# Nanobody design against a Nectriaceae NACHT-NTPase and P-loop NTPases N-terminal domain-containing protein

Target sequence: MSVGVGVGDFIKILELVTQARKRFVDAPSQYNGISNDLRNFSNIVQDIDVLLSGCEPGPEQRANLQSIRDDSSSLLSDLLERLDKDREIGVRSTSTTQCVKKAWKRFNWGLDDVQDFRSRISLNLALLNTIEGQLSRY

Starting nanobody, numbered sequentially rather than by an antibody scheme: QVQLVESGGGLVQPGGSLRLSCAASGFNFKIYDMNWYRQVPGQGLEWVTSIGIGGTTKYADSVKGRFTVSRDNPKSTVSLQMNSLKPEDTGVYYCMAENVLDSDDEHWGQGTQVTVSS

Computed backbone of the complex, before any changes:
């Protein structure tokens, strides 16, 4: 009966990434790469969550999953905190179009910030894909 | 076969408490954000609270500090503890489930009546 932090940990990551996806619905096109990365990440996290409900990972896989969870949680939480500095970013359609545009201008990630986020999330995506392949073989 | 069934509504005096429950079946509950809405007499449908698949809660300003939402994934239920009830809280309370991977995939319950009256 392994009940540690496995299933709950990745459902929380799925929550964070899907919340971030919702915030990027109205994002300017310069952030389309991030939107795509968030979508791909949410899909692999969901796949991992399903696999973990059906099998126990080995000790090395569990350690790697914990490391990925910690890094992904930090990365996504930091993104959500930055988005939360401005309540009009992707929250709902009740804000005016002008207010939403101003909020995204205040968000103001440059090319380096975009590339840094994309590099970090892509690494975690690749690591999860590797583990997903390992878990699926059994 | 998808069902959301609310229960726990009733008549209560101002200042009293009620606990609503929403039982879900026929879908993969753990990937749905769960929401409570209410229809207050003379007003439209109003969002009350949400609880995410990872347990994050959000509350409308009018209920913060008085209402507590929780979910139990093994039992496929969401609950709403309502304390310090006011006449303004009177209405039909609806449970709503939204798939976090597909926003077009949502389910609504039939509602339960809450009446706060002396």
């Amino acid at each position: 009966m392994s009940v540690g932090v496995g299933v709950g940990d990745f459902i929380k990551i799925l929550e964070l990434v899907t919340q971030a996806r919702k915030r990027f619905v109205d994002a300017p096109s310069q952030y389309n790469g991030i939107s795509n990365d968030l979508r791909n990440f949410s899909n692999i996290v969901q796949d991992i969550d399903v696999l973990l409900s059906g099998c126990e990972p080995g000790p090395e896989q569990r350690a790697n999953l914990q490391s990925i969870r910690d890094d992904s949680s930090s990365l996504l939480s930091d993104l959500l905190e930055r988005l939360d500095k401005d309540r009009e970013i992707g929250v709902r359609s009740t804000s005016t179009t002008q207010c939403v545009k101003k909020a995204w201008k205040r968000f103001n990630w440059g090319l380096d910030d975009v590339q840094d986020f994309r590099s970090r999330i892509s690494l975690n995506l690749a690591l999860l894909n590797t583990i997903e392949g390992q878990l699926s073989r059994y | 076969q998808v069902q959301l069934v609310e229960s726990g509504g009733g008549l209560v005096q101002p200042g009293g408490s009620l606990r609503l429950s929403c039982a879900a079946s026929g879908f993969n509950f753990k990937i749905y954000d769960m929401n409570w809405y209410r229809q207050v007499p003379g007003q439209g449908l109003e969002w009350v609270t949400s609880i995410g698949i990872g347990g994050t809660t959000k509350y409308a300003d009018s209920v913060k500090g008085r209402f507590t939402v929780s979910r139990d994934n093994p039992k496929s239920t969401v609950s709403l503890q309502m304390n310090s009830l006011k006449p303004e809280d009177t209405g039909v309370y609806y449970c709503m489930a939204e798939n976090v991977l597909d926003s077009d995939d949502e389910h609504w319950g039939q509602g339960t009546q809450v009446t706060v009256s002396s």

Every structure and binding effect described here was predicted by computation, not measured.

## Round 1: E98W

The E98W mutant looked like a large step backward in predicted binding. Glu98, in the binder's CDR3, had only grazed target Lys22, and with tryptophan there the complex could not be modelled reliably. Trading a negative charge near that lysine for a bulky ring may have been the cause. The starting design remained the current lead.

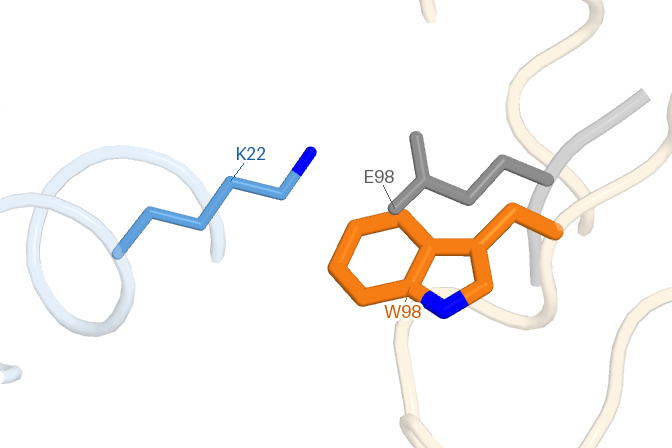
E98W near target Lys22, with the old side chain gray, the new one orange and target residues blue. These views use one predicted model apiece and draw its polar contacts as dashes; the text follows the consensus of the predictions, so the two can differ.

## Round 2: K30R

Incorporating K30R boosted predicted affinity, and this variant became the current lead. Lys30 in CDR1 had formed a salt bridge with target Asp49, and arginine kept it. The contacts alone did not explain the gain, although arginine's longer reach and extra hydrogen-bond donors may have suited the site.

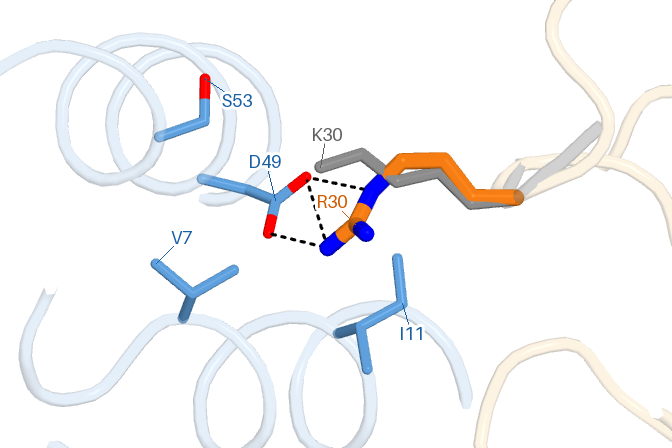
K30R with target Val7, Ile11, Asp49 and Ser53.

## Round 3: I53R

For the I53R variant, predicted binding was far weaker than that of the current lead. Ile53 in CDR2 had rested against target Ile11, Leu14 and Glu15, with its backbone hydrogen-bonded to Glu15. The mutant had no dependable binding mode. Despite the nearby glutamate, a long, charged side chain was probably a poor match for this largely hydrophobic patch.

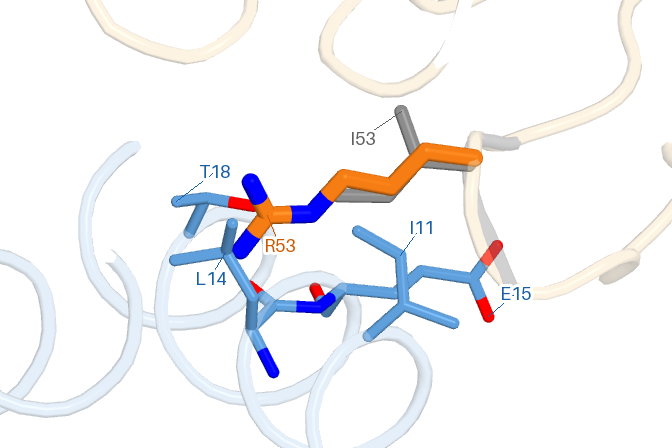
I53R, laid onto the earlier design's pose, with target Ile11, Leu14, Glu15 and Thr18.

## Round 4: E98R

All told, the E98R variant was predicted to bind far more weakly. The binder's light contact with target Lys22 gave way to an uncertain placement of the whole nanobody. Arginine might have repelled the lysine, but neutral tryptophan had fared badly too, so added bulk or the missing acid was the likelier shared cause.

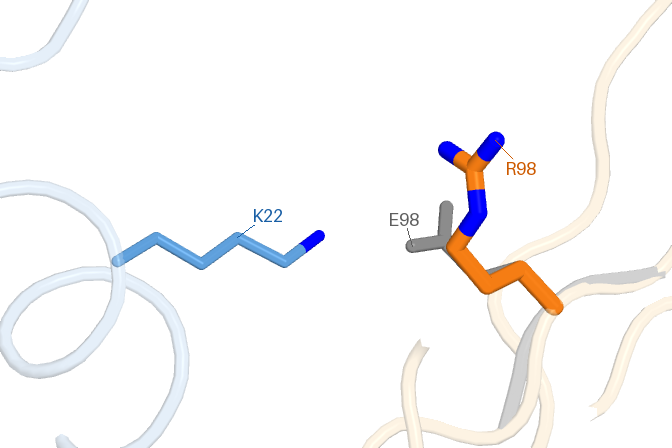
E98R, laid onto the earlier design's pose, with target Lys22.

## Round 5: V100L

Compared with the current lead, the binder carrying V100L showed a large loss of predicted affinity. Val100 in CDR3 had sat against target Thr18, and with leucine no convincing complex emerged. Both side chains are hydrophobic, so shape seemed to matter: leucine is longer and branches farther from the backbone.

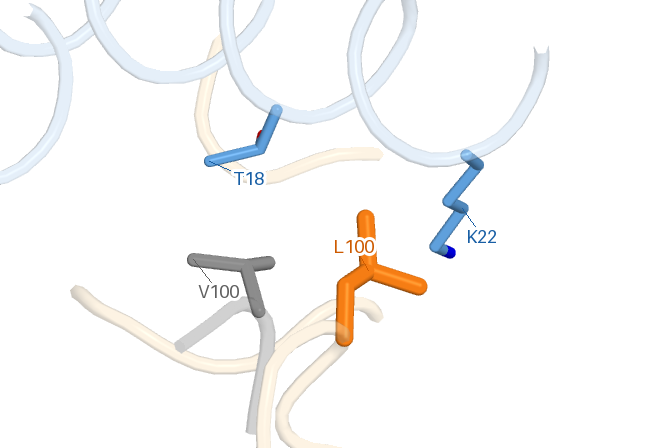
V100L, laid onto the earlier design's pose, with target Thr18 and Lys22.

## Round 6: G55R

The G55R mutant looked like a major setback in the predictions. Gly55 belonged to a stretch of CDR2 whose backbone hydrogen-bonded to target Glu15. Arginine could in principle have paired with that acid, but the binder no longer docked reliably. The loop may have needed glycine's small size or conformational freedom.

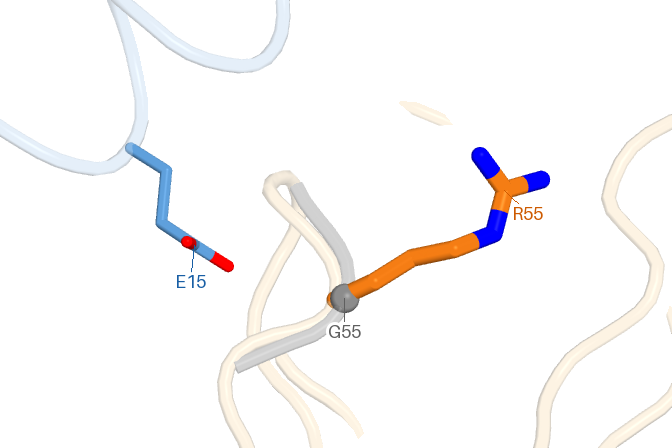
G55R, laid onto the earlier design's pose, with target Glu15.

## Round 7: L101W

Introducing L101W sharply reduced predicted affinity. Leu101 in CDR3 had leaned on target Gln46, whereas the tryptophan variant gave no trustworthy interface. The large, rigid indole may have been hard to fit against this partly polar surface.

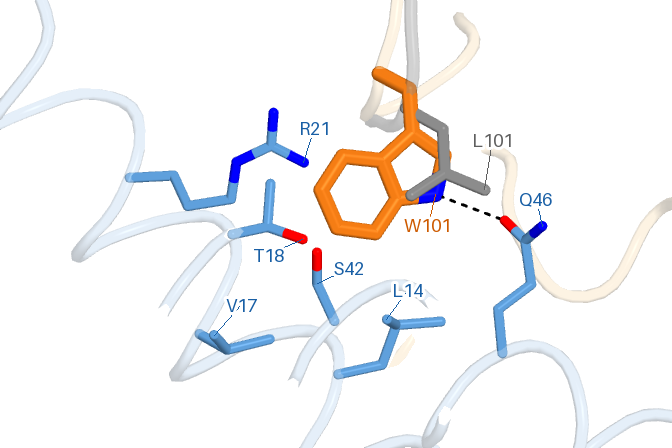
L101W with target Leu14, Val17, Thr18, Arg21, Ser42 and Gln46.

## Round 8: G52R + I53D + L101D

Modelled binding of the G52R + I53D + L101D variant fell far below that of the current lead. In the binder, Gly52 had brushed target Glu15, Ile53 had covered the Ile11 and Leu14 patch, and Leu101 had met Gln46. With all three charged, the binding mode was unresolved. Aspartate beside hydrophobic residues and Glu15 was a plausible liability, but no mutation was isolated.

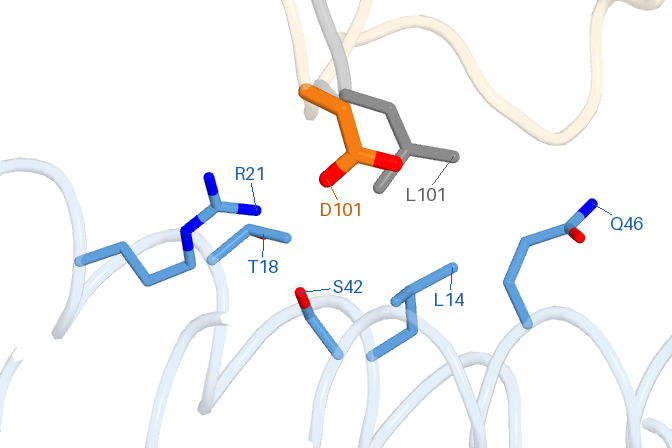
L101D, laid onto the earlier design's pose, with target Leu14, Thr18, Arg21, Ser42 and Gln46.

## Round 9: R30H + I31L + G54Y

Overall, the R30H + I31L + G54Y variant was expected to bind far more weakly, and its position on the target was uncertain. Binder Arg30 had paired with target Asp49, Ile31 had lightly touched Leu14 and Gln46, and the Gly54 backbone had bonded to Glu15. Short, mostly neutral histidine could have lost the salt bridge, or tyrosine could have crowded CDR2.

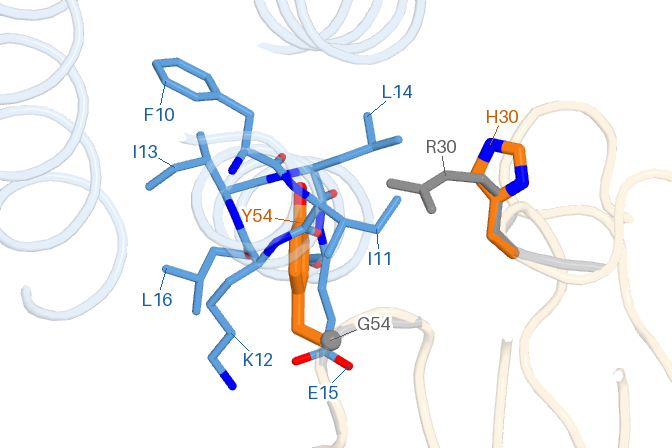
G54Y and R30H, laid onto the earlier design's pose, with target residues Phe10 through Leu16.

## Round 10: I53L + G54F + E98K

Relative to the current lead, the binder carrying I53L + G54F + E98K lost a great deal of predicted affinity and had no reliable placement. The mutations reshaped the side chain facing target Ile11 and Leu14, put a ring on the glycine bonded to Glu15, and reversed the charge near Lys22. The charge reversal echoed E98R, but any of them could have contributed.

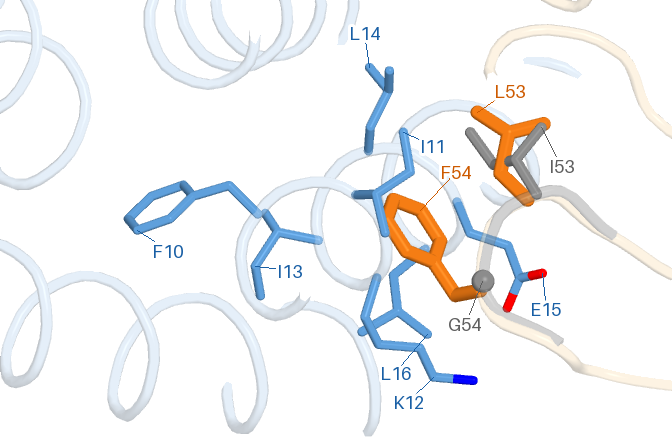
G54F and I53L, laid onto the earlier design's pose, with target residues Phe10 through Leu16.

## Round 11: I31Y

The I31Y mutant looked like a large improvement in predicted binding and became the current lead. Ile31 in CDR1 had only skimmed target Leu14 and Gln46. Tyrosine lay against Ile11, Leu14, Gln46, Asp49 and Val50, and hydrogen-bonded to Asp49. Its ring appeared to fill underused space between helical segments of the target, while its hydroxyl suited the acid at the edge. Elsewhere, binder Arg30 gained contact with target Ile11, and binder Leu101 with target Ser42.

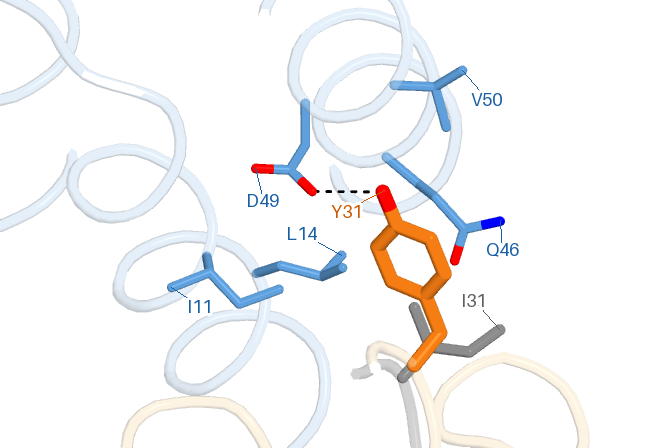
I31Y with target Ile11, Leu14, Gln46, Asp49 and Val50.

## Round 12: R30L + Y31H + I53K

Incorporating R30L + Y31H + I53K cut predicted affinity steeply and left no credible complex. In the current lead, Arg30 lay along target Val7 and Ile11, hydrogen-bonded to the Val7 backbone and paired with Asp49. Leucine could supply neither polar interaction. Histidine offered less reach than binder Tyr31, and Lys53 brought charge to the target's Ile11 and Leu14 patch. Their separate effects were unknown.

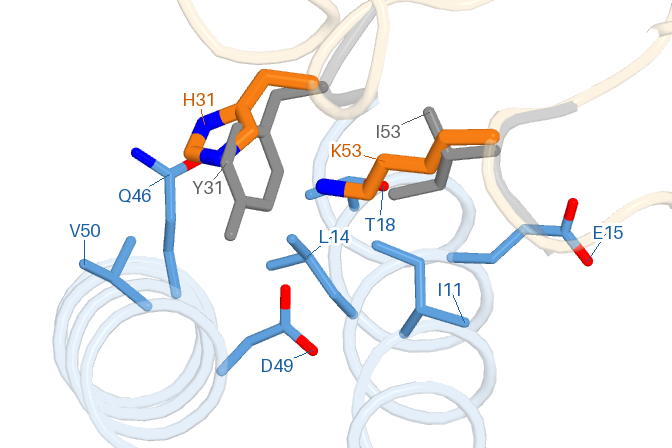
Y31H and I53K, laid onto the earlier design's pose, with target Ile11, Leu14, Glu15, Thr18, Gln46, Asp49 and Val50.

## Round 13: R30H + I53V + T56I

For R30H + I53V + T56I, computed binding was much weaker than that of the current lead, with no well-defined docking. Binder Thr56 had hydrogen-bonded to target Lys12 and Glu15, and isoleucine lacks its hydroxyl. The variant also gave up the arginine paired with Asp49 and shortened the side chain covering Ile11 and Leu14, so several losses may have added up.

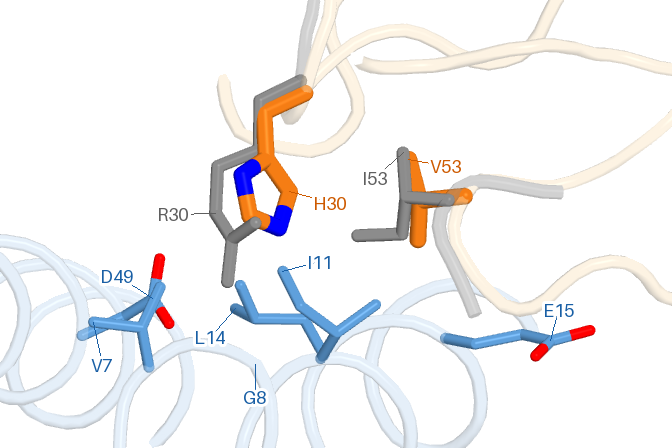
R30H and I53V with target Val7, Gly8, Ile11, Leu14, Glu15 and Asp49.

## Round 14: R30K + T56R + L101V

Taken together, R30K + T56R + L101V gave far weaker predicted binding. Binder Lys30 still reached target Asp49 and Ile11 but lost arginine's hold on Val7. Arg56 kept the backbone bond to Glu15 and traded threonine's side-chain bonds to Lys12 and Glu15 for contact and a hydrogen bond with Gln19. Val101 stayed against Ser42 and Gln46, and its backbone and that of Val100 bonded to target Arg21. The new bonds apparently did not make up for the losses, and only the preference for arginine over lysine at position 30 had been tested alone.

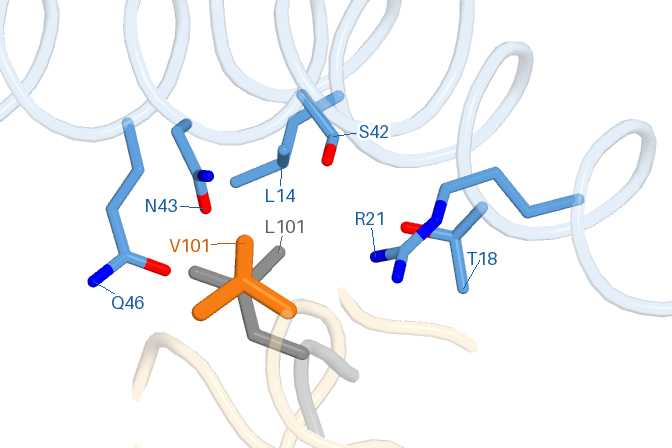
L101V with target Leu14, Thr18, Arg21, Ser42, Asn43 and Gln46.

## Round 15: R30W

Against the current lead, the binder carrying R30W showed a large drop in predicted affinity. Tryptophan still touched target Ile11, but the Asp49 salt bridge, the Val7 contact and the hydrogen bond to the Val7 backbone were gone. This suggested that hydrophobic bulk could not replace arginine's charged tip.

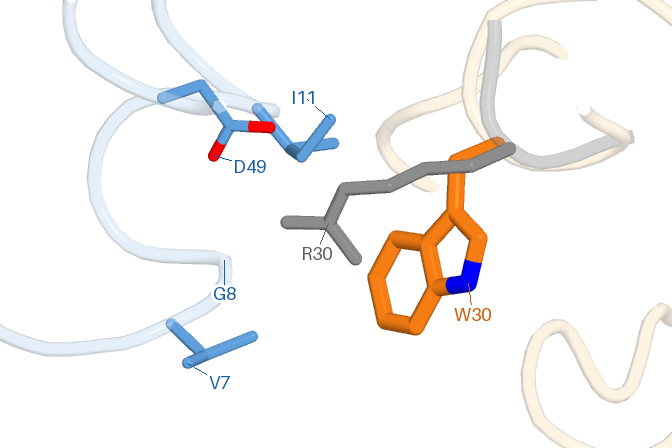
R30W with target Val7, Gly8, Ile11 and Asp49.

## Round 16: Y31L

The Y31L mutant looked like a long step backward in modelled binding. Leucine made only glancing contact with target Ile11, Leu14 and Gln46, and lost tyrosine's interactions with Asp49 and Val50. The contacts from binder Arg30 to target Ile11 and from binder Leu101 to target Ser42 also disappeared. Like the original isoleucine, leucine seemed too short for this site and had no hydroxyl to offer.

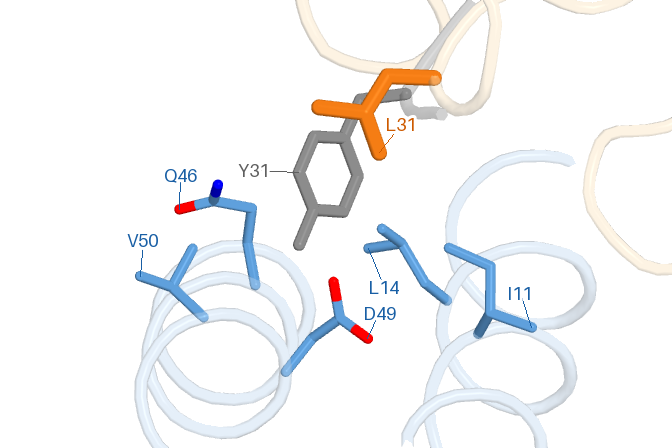
Y31L with target Ile11, Leu14, Gln46, Asp49 and Val50.

## Round 17: G52Y + L101Q + E106K

Adding G52Y + L101Q + E106K raised predicted affinity, making this variant the current lead. Where binder Gly52 had hardly reached target Glu15, tyrosine settled against Glu15 and Gln19. Gln101 kept leucine's contact with target Ser42 and hydrogen-bonded to Arg21, Gln46 and both the side chain and backbone of Ser42, so an amide appeared to suit this polar patch. Position 106 in CDR3 had no persistent target contact before or after.

Binder Asp33 also gained a hydrogen bond to target Gln19, while the Ile53 backbone lost its bond to Glu15. The new contacts pointed to Tyr52 and Gln101, but no single mutation could be credited.

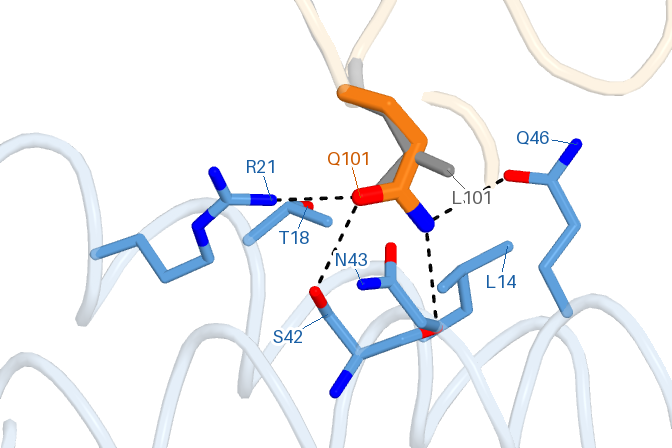
L101Q with target Leu14, Thr18, Arg21, Ser42, Asn43 and Gln46.

## Round 18: R30Y + T56V + V100Y

Predicted binding of the R30Y + T56V + V100Y variant was far weaker than that of the current lead, and the complex could not be placed with confidence. The mutations removed the arginine that engaged target Val7 and Asp49, took away the hydroxyl bonded to Lys12 and Glu15, and enlarged the side chain facing Thr18. R30W and V100L had hinted at similar problems, though the individual costs here were not separated.

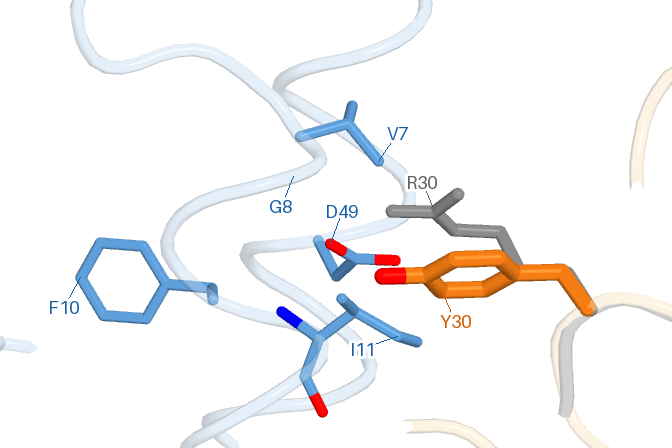
R30Y, laid onto the earlier design's pose, with target Val7, Gly8, Phe10, Ile11 and Asp49.

## The best design

The best design came from round 17 and carried K30R + I31Y + G52Y + L101Q + E106K. Its interface was modelled with confidence, and its predicted binding was far better than that of the starting nanobody.

Final sequence: QVQLVESGGGLVQPGGSLRLSCAASGFNFRYYDMNWYRQVPGQGLEWVTSIYIGGTTKYADSVKGRFTVSRDNPKSTVSLQMNSLKPEDTGVYYCMAENVQDSDDKHWGQGTQVTVSS

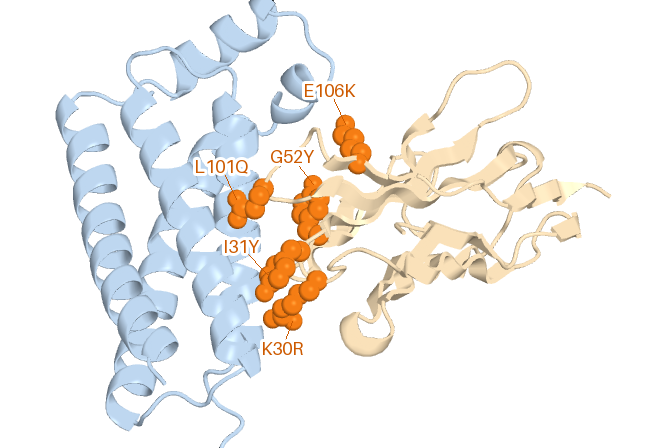
The whole final complex, with the target pale blue, the binder pale orange and side chains that differ from the start as orange spheres.

## What the target wanted from a binder

In CDR1, the predictions favored arginine at position 30, which reached both target Asp49 and the Val7 backbone. They strongly favored tyrosine at 31, with its ring against target Ile11, Leu14 and Val50 and its hydroxyl at Asp49. Binder Asp33, never varied, engaged target Gln19 and Lys22.

In CDR2, they favored keeping hydrophobic Ile53 on target Ile11 and Leu14, with Gly54, Gly55 and Thr56 presenting their backbones to Glu15 and the threonine hydroxyl bonding to Lys12 and Glu15. Positions 54 and 56 were changed only in combinations, so their requirements were less certain.

In CDR3, they favored acidic Glu98, which formed a salt bridge with target Lys22 in the final design, and compact Val100 against target Thr18. Polar Gln101, facing target Arg21, Ser42 and Gln46, was favored as part of a set with Tyr52 in CDR2 and Lys106, the latter having no evident interface role.

The predictions argued against losing the charge at binder position 30, aliphatic side chains at 31, arginine at 53 or 55, bulky or basic residues at 98, larger residues at 100 and tryptophan at 101.